The starting design was a minibinder of 73 residues, with two helices lying against a sigma subunit of DNA-directed RNA polymerase (Sigma70/sigma32) from Clostridium, possibly just one domain of it. Every structure and binding outcome here came from prediction, not experiment.

Target sequence: MEDNNFKKTEYTLYNYKSLDTKIKNIDIDIDNLENDITVNAISYEERSSPTNAFSSTVENEVIKREEKIADKIQALKSKRKYNLNLKTKIDGALEQLTSDEFKLVELRYFSKDKKTWVEIGLNLGFDKDYCTKLRNKIIDKLSDLIYP

Starting design: NELEELIEELEDRVYAQLDAMDAFEEARDDFIDAQGAGNVSADTLLFFKAIQDAMYDELDELMEEHNEAMEQQ

This is the structural model for those sequences.
């Protein structure tokens, strides 16, 4: 896979716009799981009246469920950190682009309706063949900045 | 292991999809150039756009699967 850093960088750019939404959704999932722990703790206190073998079984199930939820929250926090770190690296690399270079990346990789090389050329005042050469230089530059 | 093999397979499929999208775009542009832009019907242009949109949808699905596998690693 190291032999295809060009494609890896293109993939990273196509995926870039989803990172903020993904981080937001992870935060929602963490919030929902944290609310589940709170609700279950309240229910456990209400059910922990007189003890018997049935009550001890319920206590064990609550503890087991809380451990599973805590493990899932930790996995989500690690996932969030990974995505935020990647976004930060890409943002830093994008700051090194000229305005024309950034506009090319925006039109090709970030917009919902991806533009053809002819359309990008019309927007930037370049012919399509120059645009593809510029794209190759941009991808090489970003690859070196994101994946040193 | 099975997770590492899945990740490699998904990466191969993503890169193949990117190659196919480039090839389609080049073939489409070559066809339009050969016909002359004013000689290509609106229905033909809509058909090309539908193919390209489907290729981007497939890329999005592959990226989602690859991202999920990477996060399990």
């Amino acid at each position: 896979m190291e032999d295809n850093n060009f494609k890896k960088t293109e993939y990273t750019l196509y995926n870039y716009k989803s990172l903020d939404t993904k981080i937001k959704n992870i935060d929602i999932d963490i919030d929902n799981l944290e609310n589940d722990i709170t609700v279950n703790a309240i229910s456990y206190e209400e059910r922990s009246s007189p003890t018997n073998a049935f009550s001890s079984t319920v206590e064990n199930e609550v503890i087991k469920r809380e451990e599973k939820i805590a493990d899932k929250i930790q996995a989500l926090k690690s996932k969030r950190k990974y995505n935020l770190n990647l976004k930060t690296k890409i943002d830093g690399a994008l700051e090194q682009l000229t305005s024309d270079e950034f506009k090319l990346v925006e039109l090709r990789y970030f917009s919902k309706d991806k533009k053809t090389w002819v359309e990008i050329g019309l927007n930037l005042g370049f012919d399509k063949d120059y645009c593809t050469k510029l794209r190759n230089k941009i991808i090489d530059k970003l690859s070196d900045l994101i994946y040193p | 292991n099975e997770l590492e093999e899945l990740i490699e397979e998904l990466e191969d499929r993503v890169y193949a999809q990117l190659d196919a999208m480039d090839a389609f775009e080049e073939a489409r542009d070559d066809f339009i150039d050969a016909q002359g832009a004013g000689n290509v019907s609106a229905d033909t242009l809509l058909f090309f756009k539908a193919i390209q949109d489907a290729m981007y949808d497939e890329l999005d699905e592959l990226m989602e699967e690859h991202n999920e596998a990477m996060e399990q690693q």

On one side of the interface, the binder's V14, M63 and H66 gathered around the target's Y11, while its L18, Y56 and L59 lay against the target's Y14. On the other, the binder's E25 and K49 formed salt bridges with the target's R108 and D113. Each mutant was made from the best design so far, the incumbent, and compared with it.

## Mutant 1

The first mutant combined E to Q at position 11, Y to L at position 56 and E to D at position 71, and was predicted to bind worse. In the second helix, the smaller L56 still touched the target's K114 but no longer its Y14. D71 kept a salt bridge to the target's K22 but lost the hydrogen bond to N83, while Q11, in the first helix, only grazed the target's N4. Shortening two contact residues may have been costly, though neither was tested alone. The starting design stayed.

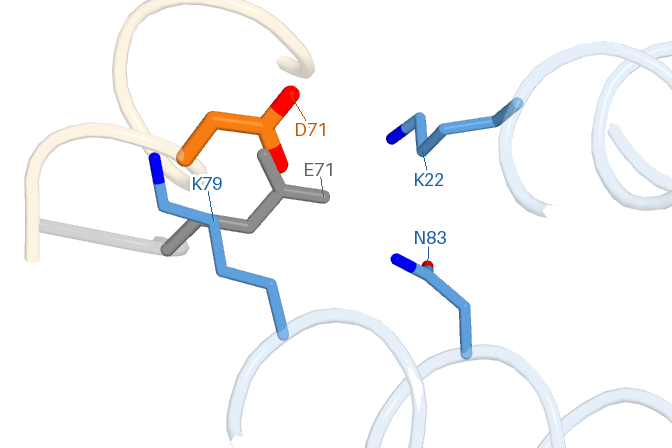
E to D at position 71 beside the target's K22, K79 and N83, with the old side chain gray, the new one orange and target residues blue. Only one of the repeated predictions is pictured each time, with dashes for its possible hydrogen bonds; the discussion ignores those that don't recur across predictions.

## Mutant 2

Q to F at position 52, in the second helix, scored below the incumbent. The glutamine had made no lasting contact, whereas the ring settled against the target's loop at K114 and T116. Farther off, however, the binder's M63 lost touch with the target's N15, and its E71 lost the salt bridge to K22. The local gain may have been paid for elsewhere, and the mutation was dropped.

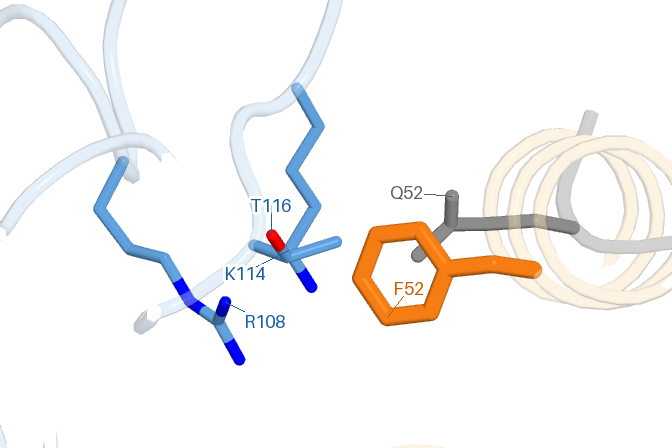
Q to F at position 52, with the target's R108, K114 and T116.

## Mutant 3

D to N at position 29, in the first helix, was predicted to improve binding. The aspartate had hardly reached the target's K128, but the asparagine rested against it, and the binder's E25 gained contact with the target's W117. Removing an acid beside a lysine might seem unhelpful, but the target's next residue is D129, so a neutral amide plausibly avoided some repulsion. This became the incumbent.

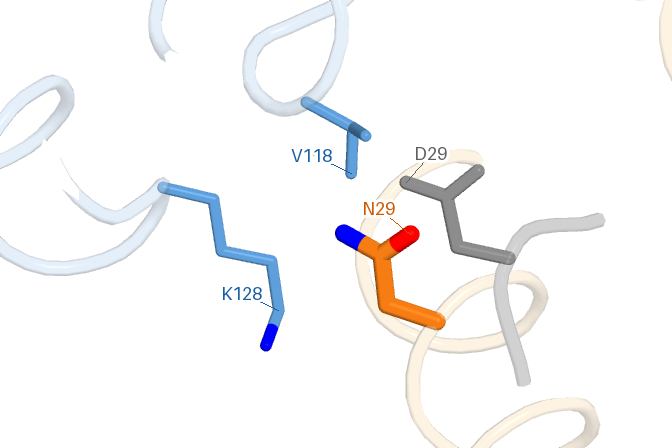
D to N at position 29, near the target's V118 and K128.

## Mutant 4

With N to Q at position 67, in the second helix, the design was predicted to bind more tightly. In the incumbent, the asparagine had hydrogen bonded to the target's N15. The glutamine bonded to the target's Y11, and the binder's M63 recovered a backbone hydrogen bond to that tyrosine. An extra methylene probably gave the amide a more useful reach. Q67 was carried forward with N29.

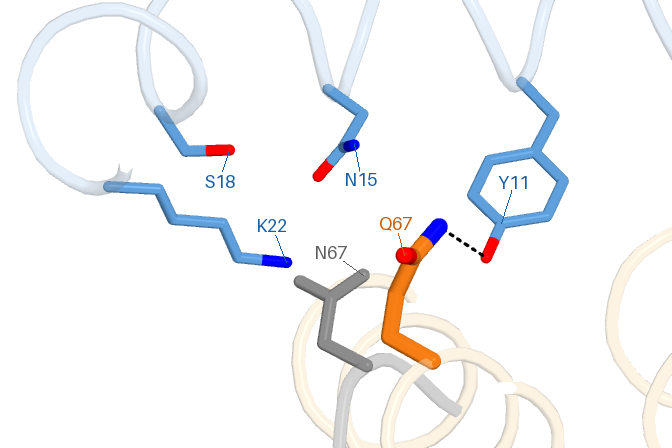
N to Q at position 67, among the target's Y11, N15, S18 and K22.

## Mutant 5

Y to F at position 15, in the first helix, left predicted binding about the same. Both rings lay against the target's N4, K7 and K8, suggesting that the hydroxyl contributed little. The tyrosine stayed.

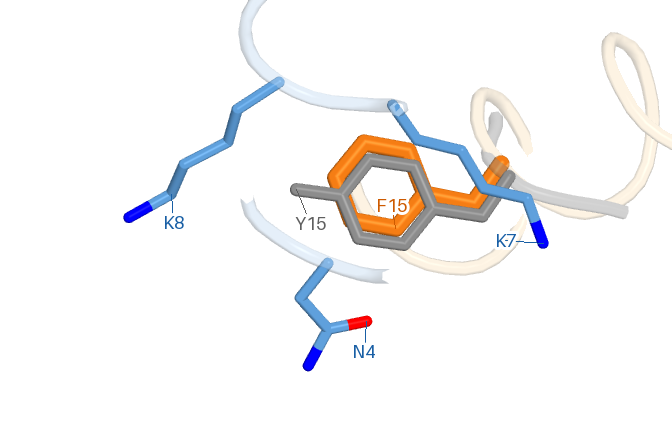
Y to F at position 15, against the target's N4, K7 and K8.

## Mutant 6

N to S at position 1, Y to F at position 15 and Y to L at position 56 were together predicted to impair binding. Position 1 had no stable contact either way, and the other two kept their partners. Elsewhere, the binder's E25 gained a salt bridge to the target's K114 but left W117, and its N29 came away from K128. Since F15 alone had been neutral, the smaller L56 was a suspect, but only that. None was kept.

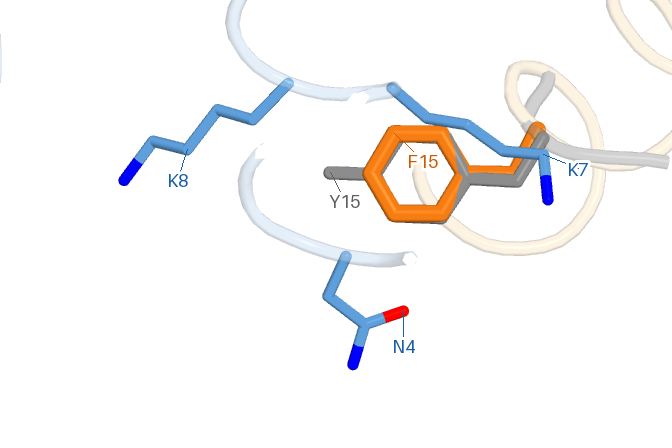
Y to F at position 15, shown with the target's N4, K7 and K8.

## Mutant 7

Q to F at position 52, now alongside N29 and Q67, was predicted to bind far worse. Where glutamine had brushed the target's T116, the ring pressed on K114, K115 and T116, and the binder shifted. Its K49 exchanged a salt bridge with the target's D113 for one with E119, and its M63 lost the backbone bond to Y11. In this setting the ring seemed to fit only by displacing the binder, and the incumbent stood.

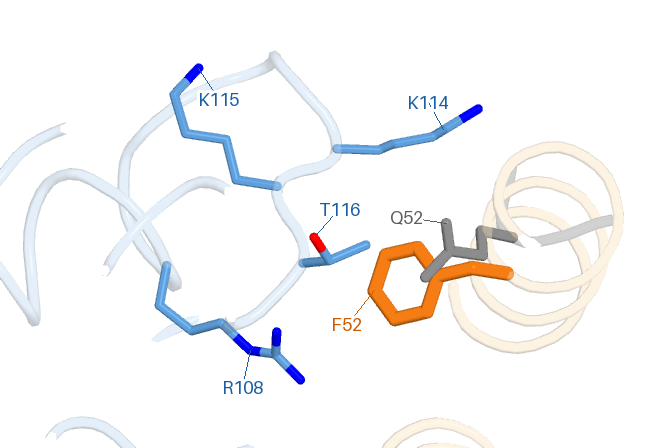
Q to F at position 52, beside the target's R108, K114, K115 and T116.

## Mutant 8

E to H at position 25, Q to L at position 52 and E to D at position 71 scored far below the incumbent. The mutant could not be placed reliably, so its contacts were unknown. The binder's E25, in the first helix, had paired with the target's R108 and accepted a hydrogen bond from the backbone of W117. Histidine could not supply that negative charge, a plausible cause, although the other mutations may have contributed. All were discarded.

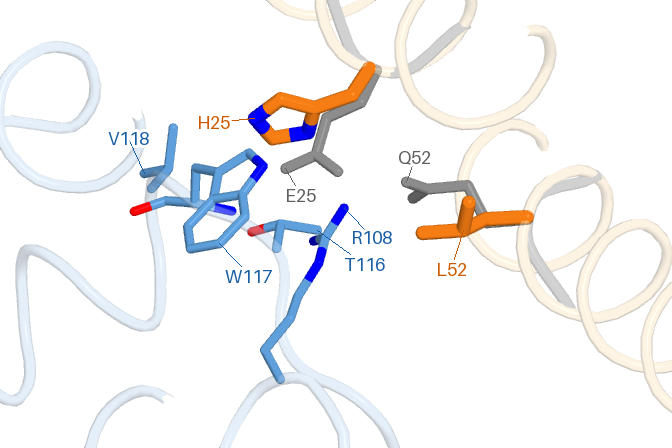
E to H at position 25 and Q to L at position 52, overlaid on the earlier design's pose with the target's R108, T116, W117 and V118.

## Mutant 9

R to E at position 28, Q to F at position 52 and E to K at position 71 were jointly predicted to bind better. In the first helix, R28 had skimmed the target's T116, whereas E28 rested on V118. F52 now lay against the target's R108 as well as K114 and T116. K71 gave up a salt bridge to the target's K79, and the binder's I32 gained contact with K128.

The phenylalanine had scored lower twice on its own, so context evidently mattered. Perhaps replacing the long, positive R28 let the binder sit differently against this basic patch, but no single mutation could take the credit. All three entered the new incumbent.

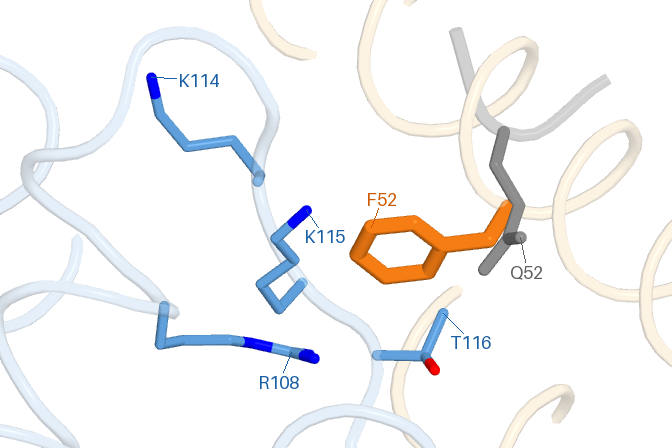
Q to F at position 52, amid the target's R108, K114, K115 and T116.

## Mutant 10

F to R at position 52 was predicted to bind far more weakly, and no trustworthy pose emerged. The ring had sat by the target's R108 and K114, so an arginine would probably have crowded one positive charge against others. F52 stayed.

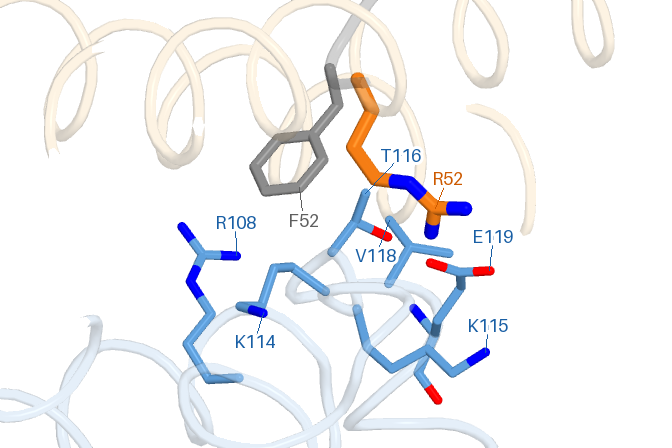
F to R at position 52, superimposed on the earlier design's pose with the target's R108, K114, K115, T116, V118 and E119.

## Mutant 11

The next mutant carried Y to S at position 15, M to V at position 21 and Q to L at position 67, and scored far below the incumbent. S15 replaced broad ring contact with a hydrogen bond to the target's K7. Position 21, in the first helix, remained marginal. L67 touched the target's Y11 but could not make the hydrogen bonds that Q67 had formed with both Y11 and N15 in the incumbent. That loss was a likely contributor, though not isolated, and the mutant was set aside.

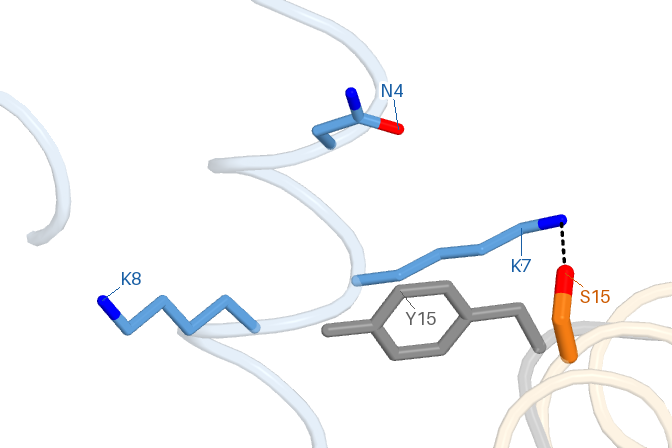
Y to S at position 15, next to the target's N4, K7 and K8.

## Mutant 12

E to K at position 25 was predicted to impair binding severely, leaving no dependable pose. The glutamate had bridged to the target's R108, lain against T116 and W117, and hydrogen bonded to both the backbone and side chain of W117. Lysine would face the arginine with a like charge and could not accept those bonds. With the earlier histidine mutant, this suggested that the acid was an anchor. It was retained.

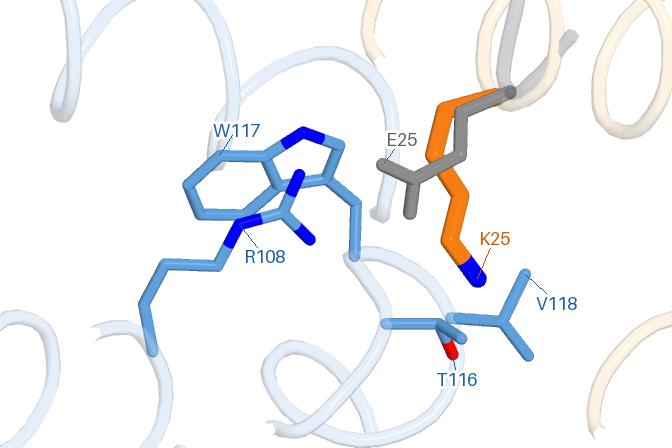
E to K at position 25, placed on the earlier design's pose with the target's R108, T116, W117 and V118.

## Mutant 13

E to V at position 28, D to N at position 33 and Y to L at position 56 scored about level with the incumbent. V28 had less contact with the target's V118. In the first helix, D33 had bridged to the target's K128 while sitting near the like-charged D129, and N33 hydrogen bonded to both. L56 still touched the target's Y14 and K114, so leucine could be tolerated there in some company. Gains and losses may have cancelled, and nothing was adopted.

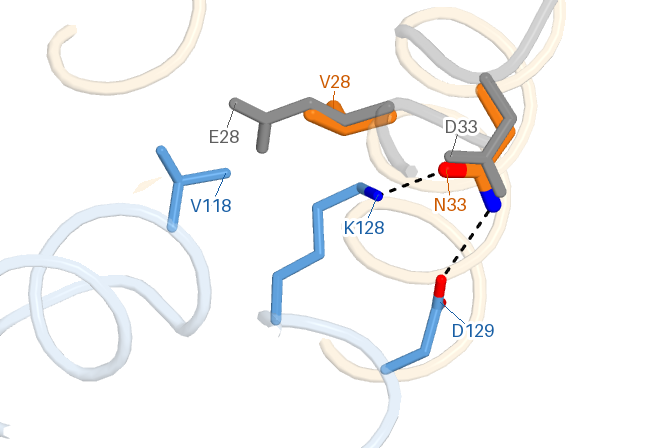
D to N at position 33 and E to V at position 28, with the target's V118, K128 and D129.

## Mutant 14

D to S at position 53, in the second helix, made no real difference to predicted binding. The aspartate had been close to the target's D113, and the serine made no regular contact. That apparent repulsion probably cost little, and D53 remained.

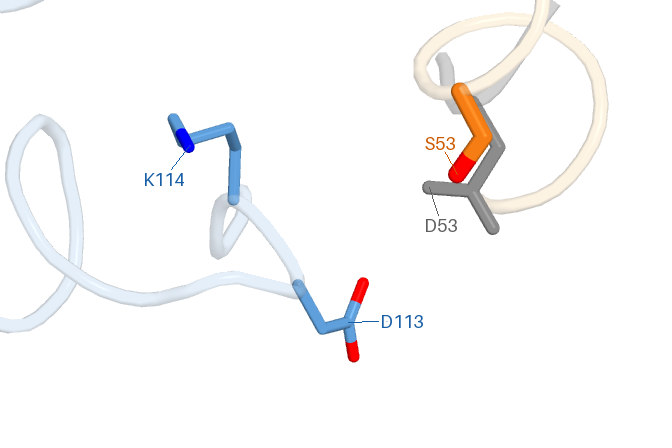
D to S at position 53, near the target's D113 and K114.

## Mutant 15

After F to Y at position 52, the design was predicted to bind more weakly. The tyrosine added a hydrogen bond to the target's R108, but its ring touched K115 in place of K114, and the binder's M63 lost its backbone bond to the target's Y11. Accommodating the hydroxyl may have moved the ring unfavorably. Phenylalanine was kept.

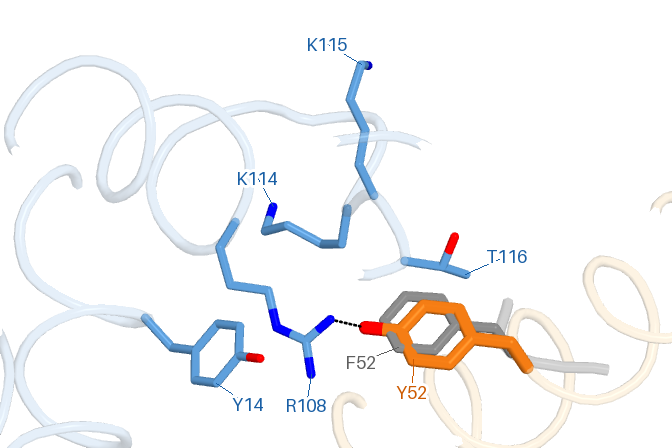
F to Y at position 52, with the target's Y14, R108, K114, K115 and T116.

## Mutant 16

Y to E at position 15 scored on a par with the incumbent. The glutamate lost contact with the target's N4 and K8, stayed against K7, and hydrogen bonded to the backbone of M1. The target's N-terminal end apparently offered alternative contacts, making a ring dispensable. The incumbent was unchanged.

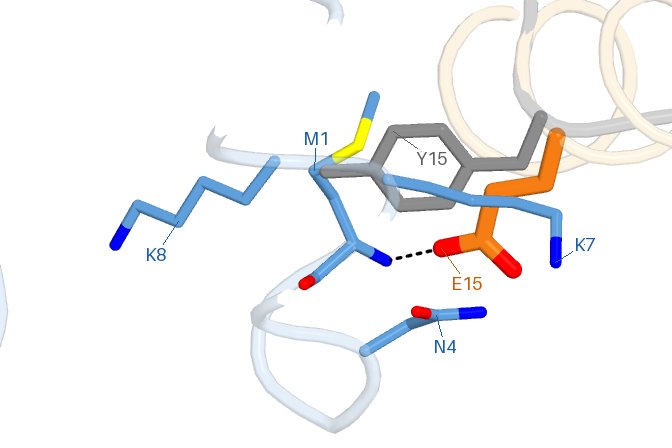
Y to E at position 15, beside the target's M1, N4, K7 and K8.

## Mutant 17

V to L at position 14, I to Q at position 32 and Q to Y at position 67 were predicted to bind much worse. In the first helix, L14 still touched the target's Y11, but Q32 lost the isoleucine's contact with K128. Y67 lay against the target's K22, without the hydrogen bonds to Y11 and N15. Either loss could have mattered, and the mutant was not taken forward.

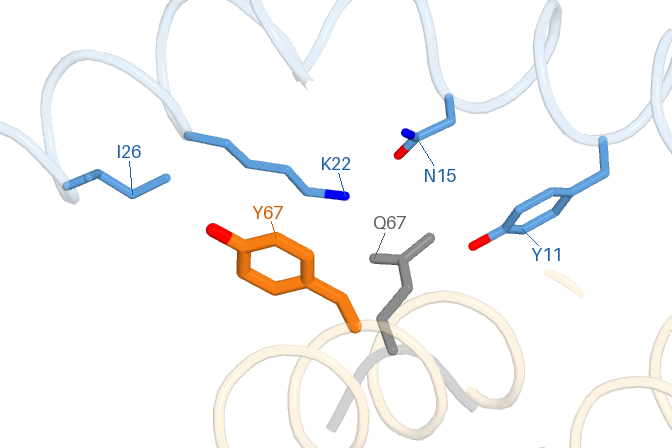
Q to Y at position 67, among the target's Y11, N15, K22 and I26.

## What the predictions favored

The best design was mutant 9, which carried N29, Q67, E28, F52 and K71. It was predicted to bind far better than the starting design, with a confidently modelled interface.

Final design: NELEELIEELEDRVYAQLDAMDAFEEAENDFIDAQGAGNVSADTLLFFKAIFDAMYDELDELMEEHQEAMKQQ

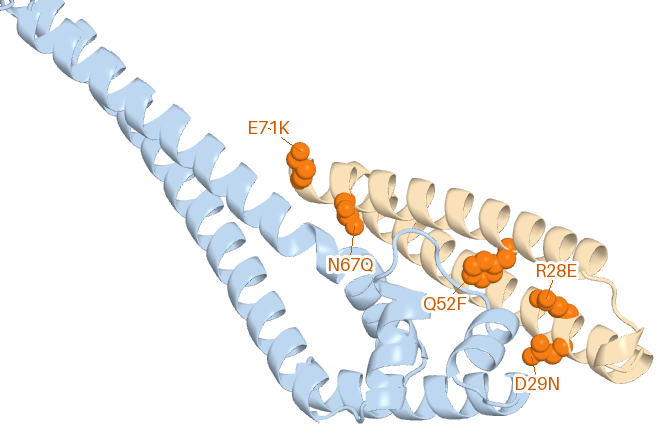
The final complex, with the target pale blue, the binder pale orange and side chains that differ from the start as orange spheres.

The predictions favored a binder that held two regions of the target. Around the target's Y11, Y14 and N15, the binder's V14, Y56, L59, M63 and H66 supplied packing, and position 67 did best with a long amide. Leucine and tyrosine there appeared only in much poorer combinations.

Around the target's R108 and K114 to W117, the predictions favored glutamate at binder position 25 and phenylalanine at 52, the latter only in company with E28 and K71. The binder's K49 paired with the target's D113 and E119. Beside the target's K128 and D129, a neutral amide at binder position 29 was preferred to an acid, with I32 adding contact.

Binder positions 15 and 53 tolerated some change. The things to avoid were a positive charge at 25 or 52, a hydroxyl on the ring at 52, and that ring introduced alone, since added local contact did not by itself improve predicted binding.